The target was holo-[acyl-carrier-protein] synthase from Anaerolineae.

Target sequence: MVLGVGIDIVEIKEIADSIQNEAFLRRVFTHAELKAVERYRNKAEHLAGKFAAKEAFMKAIGAGIQQEVWFTQIEVLSDESGKPHIHASGEAEKRMKETNAAQIHVSISHAGDVAVAVVILDR

Starting nanobody, numbered sequentially along the chain: QVQLVESGGGLVQAGGSLRLSCAASGSLSRVYMAGWYRQAPGKQRELVAAILSNGPIDYADSVKGRFTLSRDNAKNTVYLQMNSLKPEDTAVYYCNVNANSNYWGQGTQVTVSS

The two are predicted to dock like this:
Amino acid sequence: MVLGVGIDIVEIKEIADSIQNEAFLRRVFTHAELKAVERYRNKAEHLAGKFAAKEAFMKAIGAGIQQEVWFTQIEVLSDESGKPHIHASGEAEKRMKETNAAQIHVSISHAGDVAVAVVILDR
Amino acid sequence: QVQLVESGGGLVQAGGSLRLSCAASGSLSRVYMAGWYRQAPGKQRELVAAILSNGPIDYADSVKGRFTLSRDNAKNTVYLQMNSLKPEDTAVYYCNVNANSNYWGQGTQVTVSS
């Protein structure tokens, strides 16, 4: 049973500019997420995908912006097959459980100058 | 072209208050983060307060409980309410906005006398 859906589209160049700000970088991405992109030549593209996924998750758990949910509580990592997964912690996890969701599905794609992510909250 | 217009700085006695404003002139895209940095003479620029696009606000430990960051989305403006000011708060305060680019204000002087 689908309990929430969110989608976000982000310009890769805007993320590339924003991650030059260390405060943004550390407030948005976990150490594991940053380590996971070290191997890639185009780190901004991969981080833009993760950012879009975090925003899509925020939309899926509610209609408005949640002031107490930190982006680092929405961790986006890929398994061995390259499939992205979201792990919610802290306030993000609490807010997800309030929707009665038990499963988080995410898909990330990019083309040209943009990254897009879809999040589905499921029972 | 976006410019950040800062106001509200000045001279104040210890224990006093000031309110800084930073308004964007021009069209911004989605704002990812906005806030205030400060730089005292001989020191590195440090984060004072920042608000993320999804709402969380981060404060430097030295200003928690005394400073309050807020924003007016209708006016594309962020505010820094500075209460219980101390001489060590003396610095140039810079507005910073991460949006379609990384924008910085020109700075506003805050001076707290003992």
């Amino acid at each position: 049973m689908v309990l929430g859906v969110g989608i976000d589209i982000v310009e890769i160049k805007e993320i590339a500019d924003s991650i030059q700000n260390e405060a943004f970088l550390r407030r948005v991405f976990t150490h594991a997420e940053l380590k996971a992109v070290e191997r890639y030549r185009n780190k901004a593209e991969h981080l833009a995908g993760k950012f879009a996924a975090k925003e899509a998750f925020m939309k899926a758990i509610g209609a408005g912006i949640q002031q107490e949910v930190w982006f680092t509580q929405i961790e986006v990592l890929s398994d061995e097959s390259g499939k992205p997964h979201i792990h919610a912690s802290g306030e993000a996890e609490k807010r997800m459980k309030e929707t009665n969701a038990a499963q988080i599905h995410v898909s990330i794609s990019h083309a040209g100058d943009v990254a897009v992510a879809v999040v589905i909250l499921d029972r | 072209q976006v410019q950040l217009v800062e106001s509200g700085g000045g001279l104040v006695q210890a224990g006093g208050s000031l309110r800084l404003s930073c308004a964007a002139s021009g069209s911004l895209s989605r704002v990812y983060m906005a806030g205030w940095y400060r730089q005292a003479p001989g020191k590195q620029r440090e984060l004072v307060a920042a608000i993320l696009s999804n709402g969380p606000i981060d404060y430097a430990d030295s200003v928690k409980g005394r400073f309050t960051l807020s924003r007016d989305n209708a006016k594309n403006t962020v505010y820094l309410q500075m209460n219980s000011l101390k001489p060590e708060d003396t610095a140039v305060y810079y507005c910073n906005v991460n949006a379609n680019s990384n924008y910085w204000g020109q700075g506003t002087q805050v001076t707290v006398s003992s």

All structures, and every verdict on whether binding rose, fell or held, were computed rather than measured.

The first round combined Y32G and N98Y in the binder. Y32, in CDR1, had packed against target V10, E14, I15, F24 and F51 and hydrogen-bonded to E14, while N98, in CDR3, had rested on target S18. The variant was predicted to bind far worse than the start. No reliable pose emerged, so the loss of the well-packed ring was only a plausible cause.

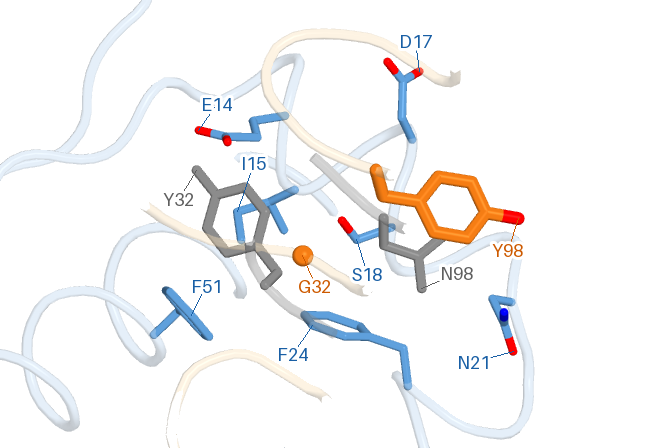
Y32G and N98Y near target E14, I15, S18, F24 and F51, with old side chains gray, new ones orange and target residues blue. Each close-up shows one of several predicted models, with close polar atoms joined by dashes; the text goes by what most predictions agree on, which may be fewer bonds.

Round two paired P56F, at a CDR2 proline lying against target Q67 and W70, with S101R, at a CDR3 serine that grazed target D17. The pair was predicted to be neutral and was not kept. F56 packed only on W70, and R101 stayed peripheral. Contacts gained by binder N54 may have offset those lost by binder L52 and D58.

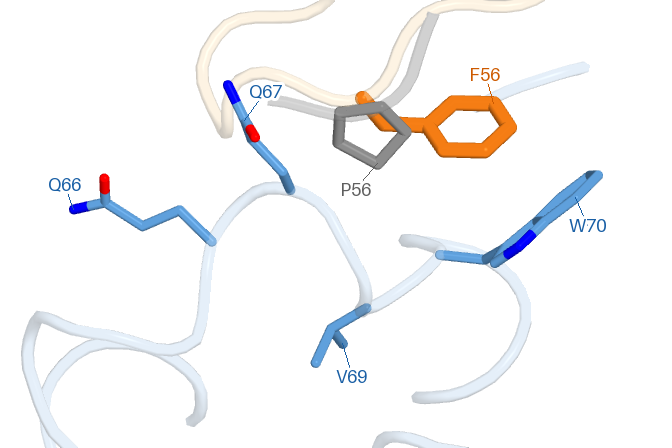
P56F beside target Q66, Q67, V69 and W70.

Round three tried S101G alone, removing the serine at the edge of target D17. Predicted affinity increased, and this became the running best. The glycine also only brushed D17, so the contacts did not explain the gain.

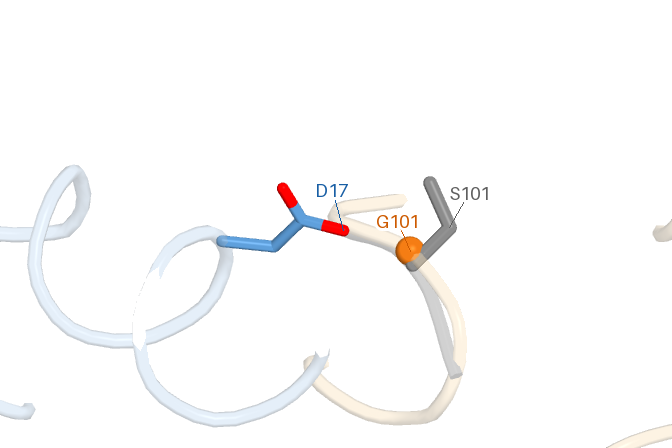
S101G beside target D17.

In round four, N100G removed a CDR3 side chain that had leaned on target E14. The substitution was predicted to be deleterious. G100 made only glancing contact with target E14 and D17, suggesting that the asparagine's packing had been useful.

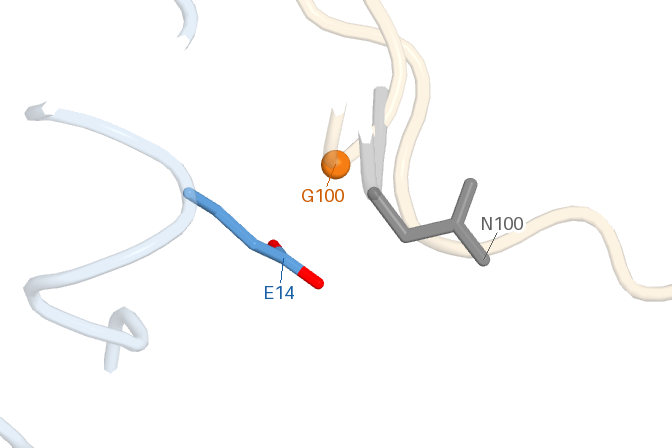
N100G beside target E14.

Round five joined N98Y with A99I in CDR3, where N98 had packed against target S18 and A99 had skimmed target E14 and S18. Predicted affinity decreased sharply. The complex could not be modelled with confidence. Two larger neighbouring side chains may have crowded the target helix, though neither was tested alone.

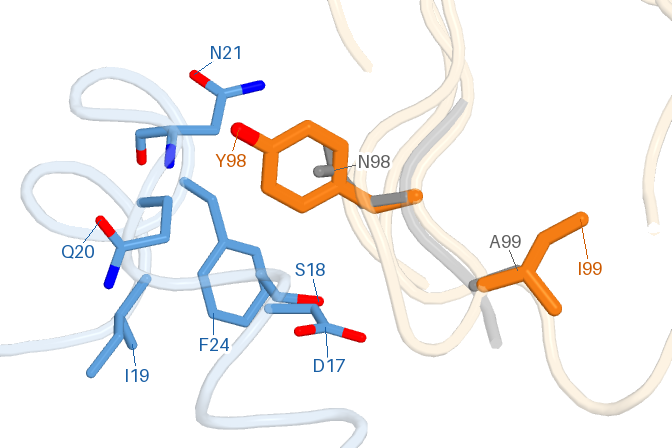
N98Y and A99I, laid onto the earlier design's pose, near target D17, S18, N21 and F24.

Round six placed S53R and N54K in CDR2. S53 had hydrogen-bonded to target E55, while N54 had bonded to the backbone of target Q66 and V69 and packed against F71. The variant was predicted to bind far worse. Both new residues formed salt bridges with E55, but the backbone bonds disappeared and K54 sat near target K59. Those lost bonds and the like-charge repulsion probably outweighed the new ion pairs.

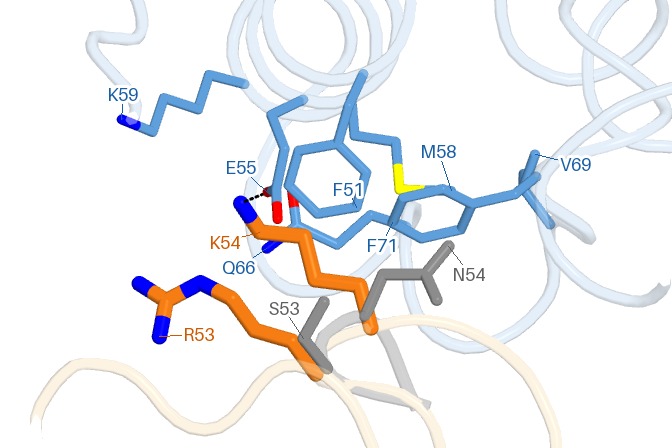
S53R and N54K among target E55, M58, K59, Q66, V69 and F71.

Round seven made A99Q and G101Y, at positions in light contact with target E14 and S18, and with target D17, respectively. The pair was predicted to be strongly deleterious. Neither new side chain engaged the target further, and binder S29 lost its hydrogen bond to E14. A shift in the loops was possible, but the contacts explained little of so large a drop.

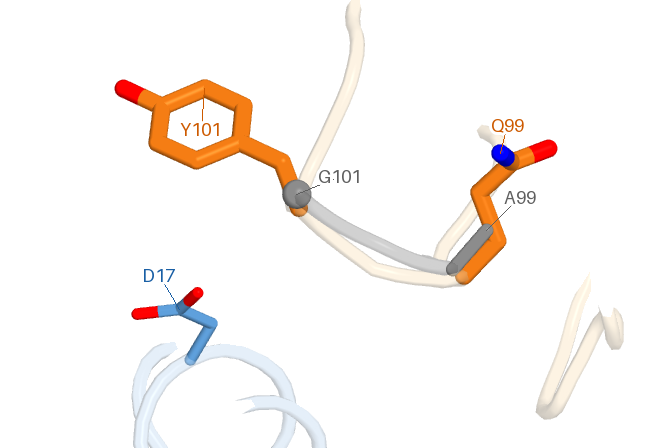
A99Q and G101Y near target D17.

In round eight, N100Y replaced the asparagine lying against target E14. Predicted affinity decreased steeply, and no dependable pose was found. Together with the glycine result, this suggested a site that rewarded some packing but had little room for a ring.

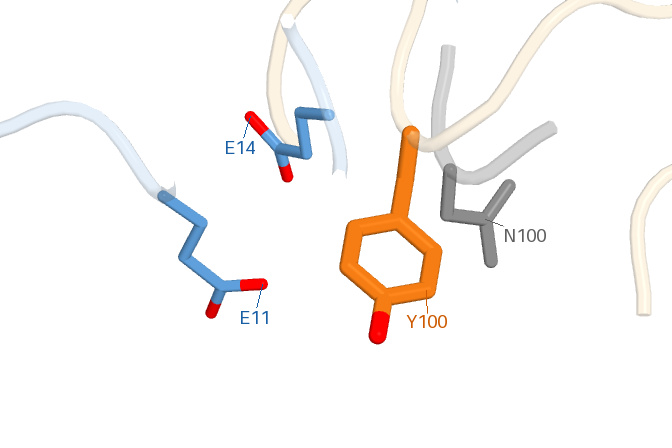
N100Y near target E11 and E14.

Round nine combined Y32H and P56G. The tyrosine had nestled among target V10, E14, I15, F24 and F51, and the proline had met target Q67 and W70. The design was predicted to bind far worse. H32 kept the hydrogen bond to E14 but no longer packed against V10 or I15, and G56 scarcely reached Q67. Reduced packing at either site could have been responsible.

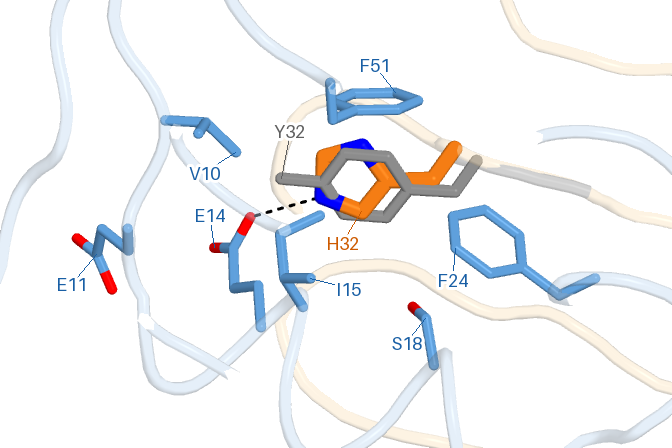
Y32H among target V10, E14, I15, F24 and F51.

Round ten tested Y32M alone, replacing the ring that had spanned this largely hydrophobic patch and bonded to target E14. It was predicted to be deleterious. Methionine still packed against target E14, I15, F24 and F51 but gave up V10 and the hydrogen bond. A flexible nonpolar chain apparently did only part of the tyrosine's job.

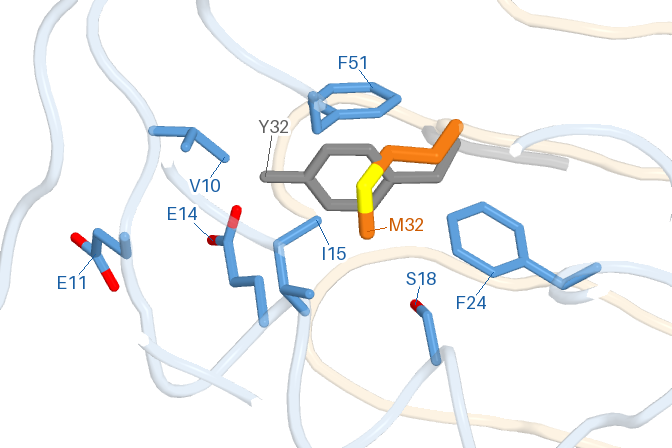
Y32M among target V10, E14, I15, F24 and F51.

Round eleven made Y32L at the same tyrosine, whose contacts had included target V10 and I15. Predicted affinity decreased greatly against the running best. Leucine lost both of these and the hydrogen bond, retaining only packing on target E14, F24 and F51. Its shorter, branched shape probably filled the site less well than methionine.

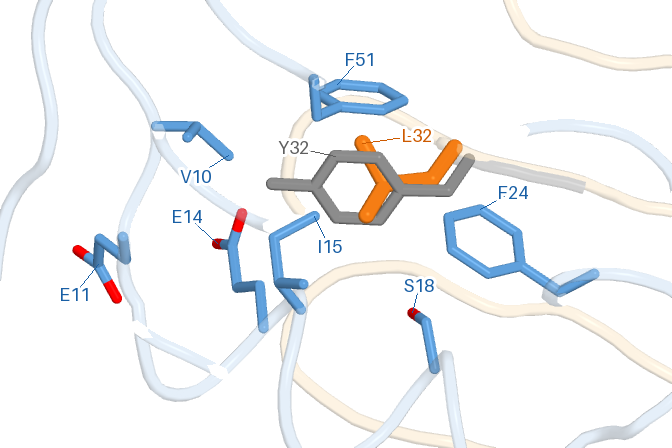
Y32L among target V10, E14, I15, F24 and F51.

In round twelve, G55N added a side chain to a CDR2 glycine that had lightly touched target I65, Q66 and Q67. The variant was predicted to bind worse. N55 packed against target W70 and F71 and bonded to the F71 backbone, but binder N54 lost its bonds to target Q66 and V69. The glycine may have allowed the turn that positioned N54.

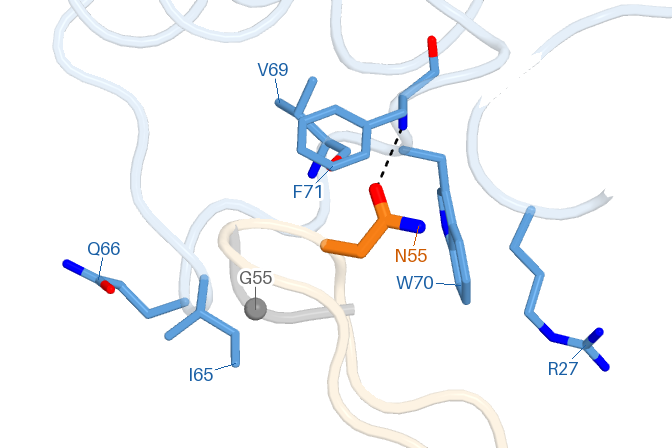
G55N near target I65, Q66, V69, W70 and F71.

Round thirteen brought I57W and D58Y into CDR2. I57 had grazed target Q67 and W70, while D58 had packed against target R27 and W70 and formed a salt bridge with R27. The pair was predicted to be deleterious. W57 hardly met the target, and Y58 kept the packing but exchanged the salt bridge for a hydrogen bond. Losing the charge pair was a likely cost, although it was not isolated.

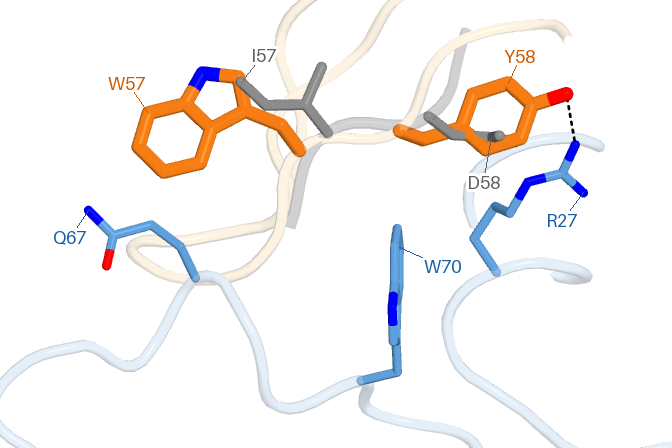
I57W and D58Y near target R27, Q67 and W70.

Round fourteen combined P56K with N100G. The proline had lain against target Q67 and W70, and the asparagine against target E14. The design was predicted to bind better and became the running best. K56 kept both of the proline's partners and added target E68, binder N54 gained packing on target M58 and Q66, and G100 made only faint contact. Since N100G alone had been unfavorable in the same background, the gain pointed to the lysine, perhaps because its long, positive side chain suited a site beside acidic E68.

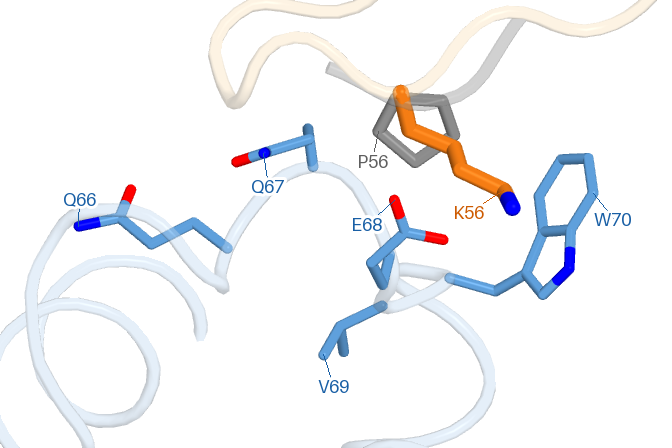
P56K beside target Q66, Q67, E68, V69 and W70.

Round fifteen made S29A and Y32H in CDR1. Both original residues had hydrogen-bonded to target E14, and Y32 had also covered the hydrophobic patch. Predicted affinity decreased. A29 could not keep its bond, while H32 did but again lost target V10 and I15. Either loss could have contributed.

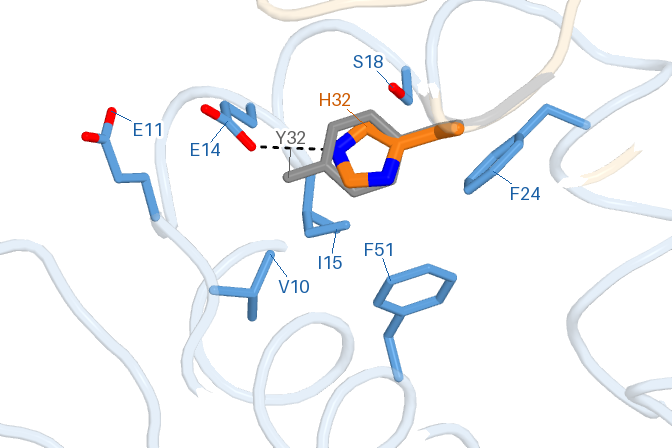
Y32H among target V10, E14, I15, F24 and F51.

Round sixteen paired V31I, at a CDR1 position with no consistent target contact, with N98L, whose asparagine by then rested on target N21. The pair was predicted to be beneficial and was carried forward. I31 likewise found no steady partner, whereas L98 packed against target S18, N21 and F24. Leucine's nonpolar contact with F24 offered a plausible reason, though I31 might have helped by shaping its loop.

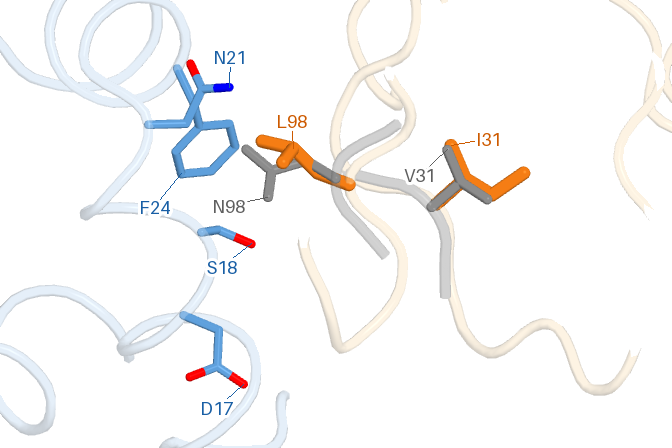
V31I and N98L with target D17, S18, N21 and F24.

The best design overall carried V31I, P56K, N98L, N100G and S101G. It was predicted to bind far better than the start, with a confidently modelled interface.

Final sequence: QVQLVESGGGLVQAGGSLRLSCAASGSLSRIYMAGWYRQAPGKQRELVAAILSNGKIDYADSVKGRFTLSRDNAKNTVYLQMNSLKPEDTAVYYCNVLAGGNYWGQGTQVTVSS

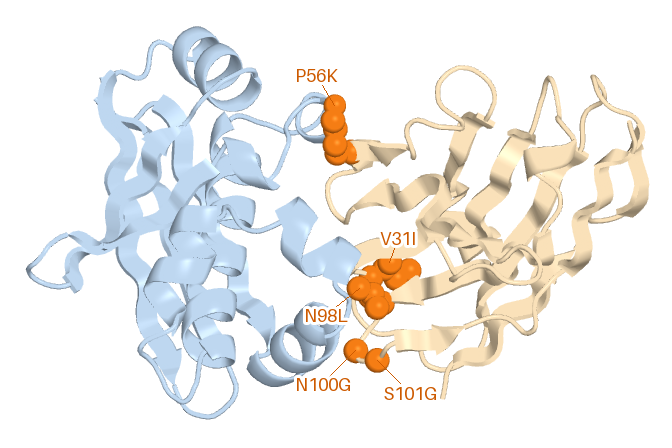
The whole final complex, with the target pale blue, the binder pale orange and side chains that differ from the start as orange spheres.

The predictions favored a binder anchored by tyrosine at position 32, which covered target V10, I15, F24 and F51 while bonding to E14. Nearby, binder S29 also bonded to E14, and two positions that were never varied added support: R30 paired with target D8 and E55, and M33 packed against target A23 and F24. In CDR2, the favored arrangement was a small polar S53 facing target E55, N54 bonding to the target backbone, glycine at 55, lysine at 56 against target Q67 and W70, and an acidic D58 opposite target R27. In CDR3, it was N96 bonding to target N21, a medium-sized nonpolar L98 (tested only with I31) reaching target F24, and glycine at 101. G100 was carried along with no evidence of a benefit of its own.

The predictions disfavored every variant that replaced binder Y32 or put tyrosine at 98, 100 or 101, as well as long basic residues at 53 and 54 together, and aromatics at 57 and 58 together. They also argued against gaining new contacts at the expense of the hydrogen bonds between binder N54 and the target backbone.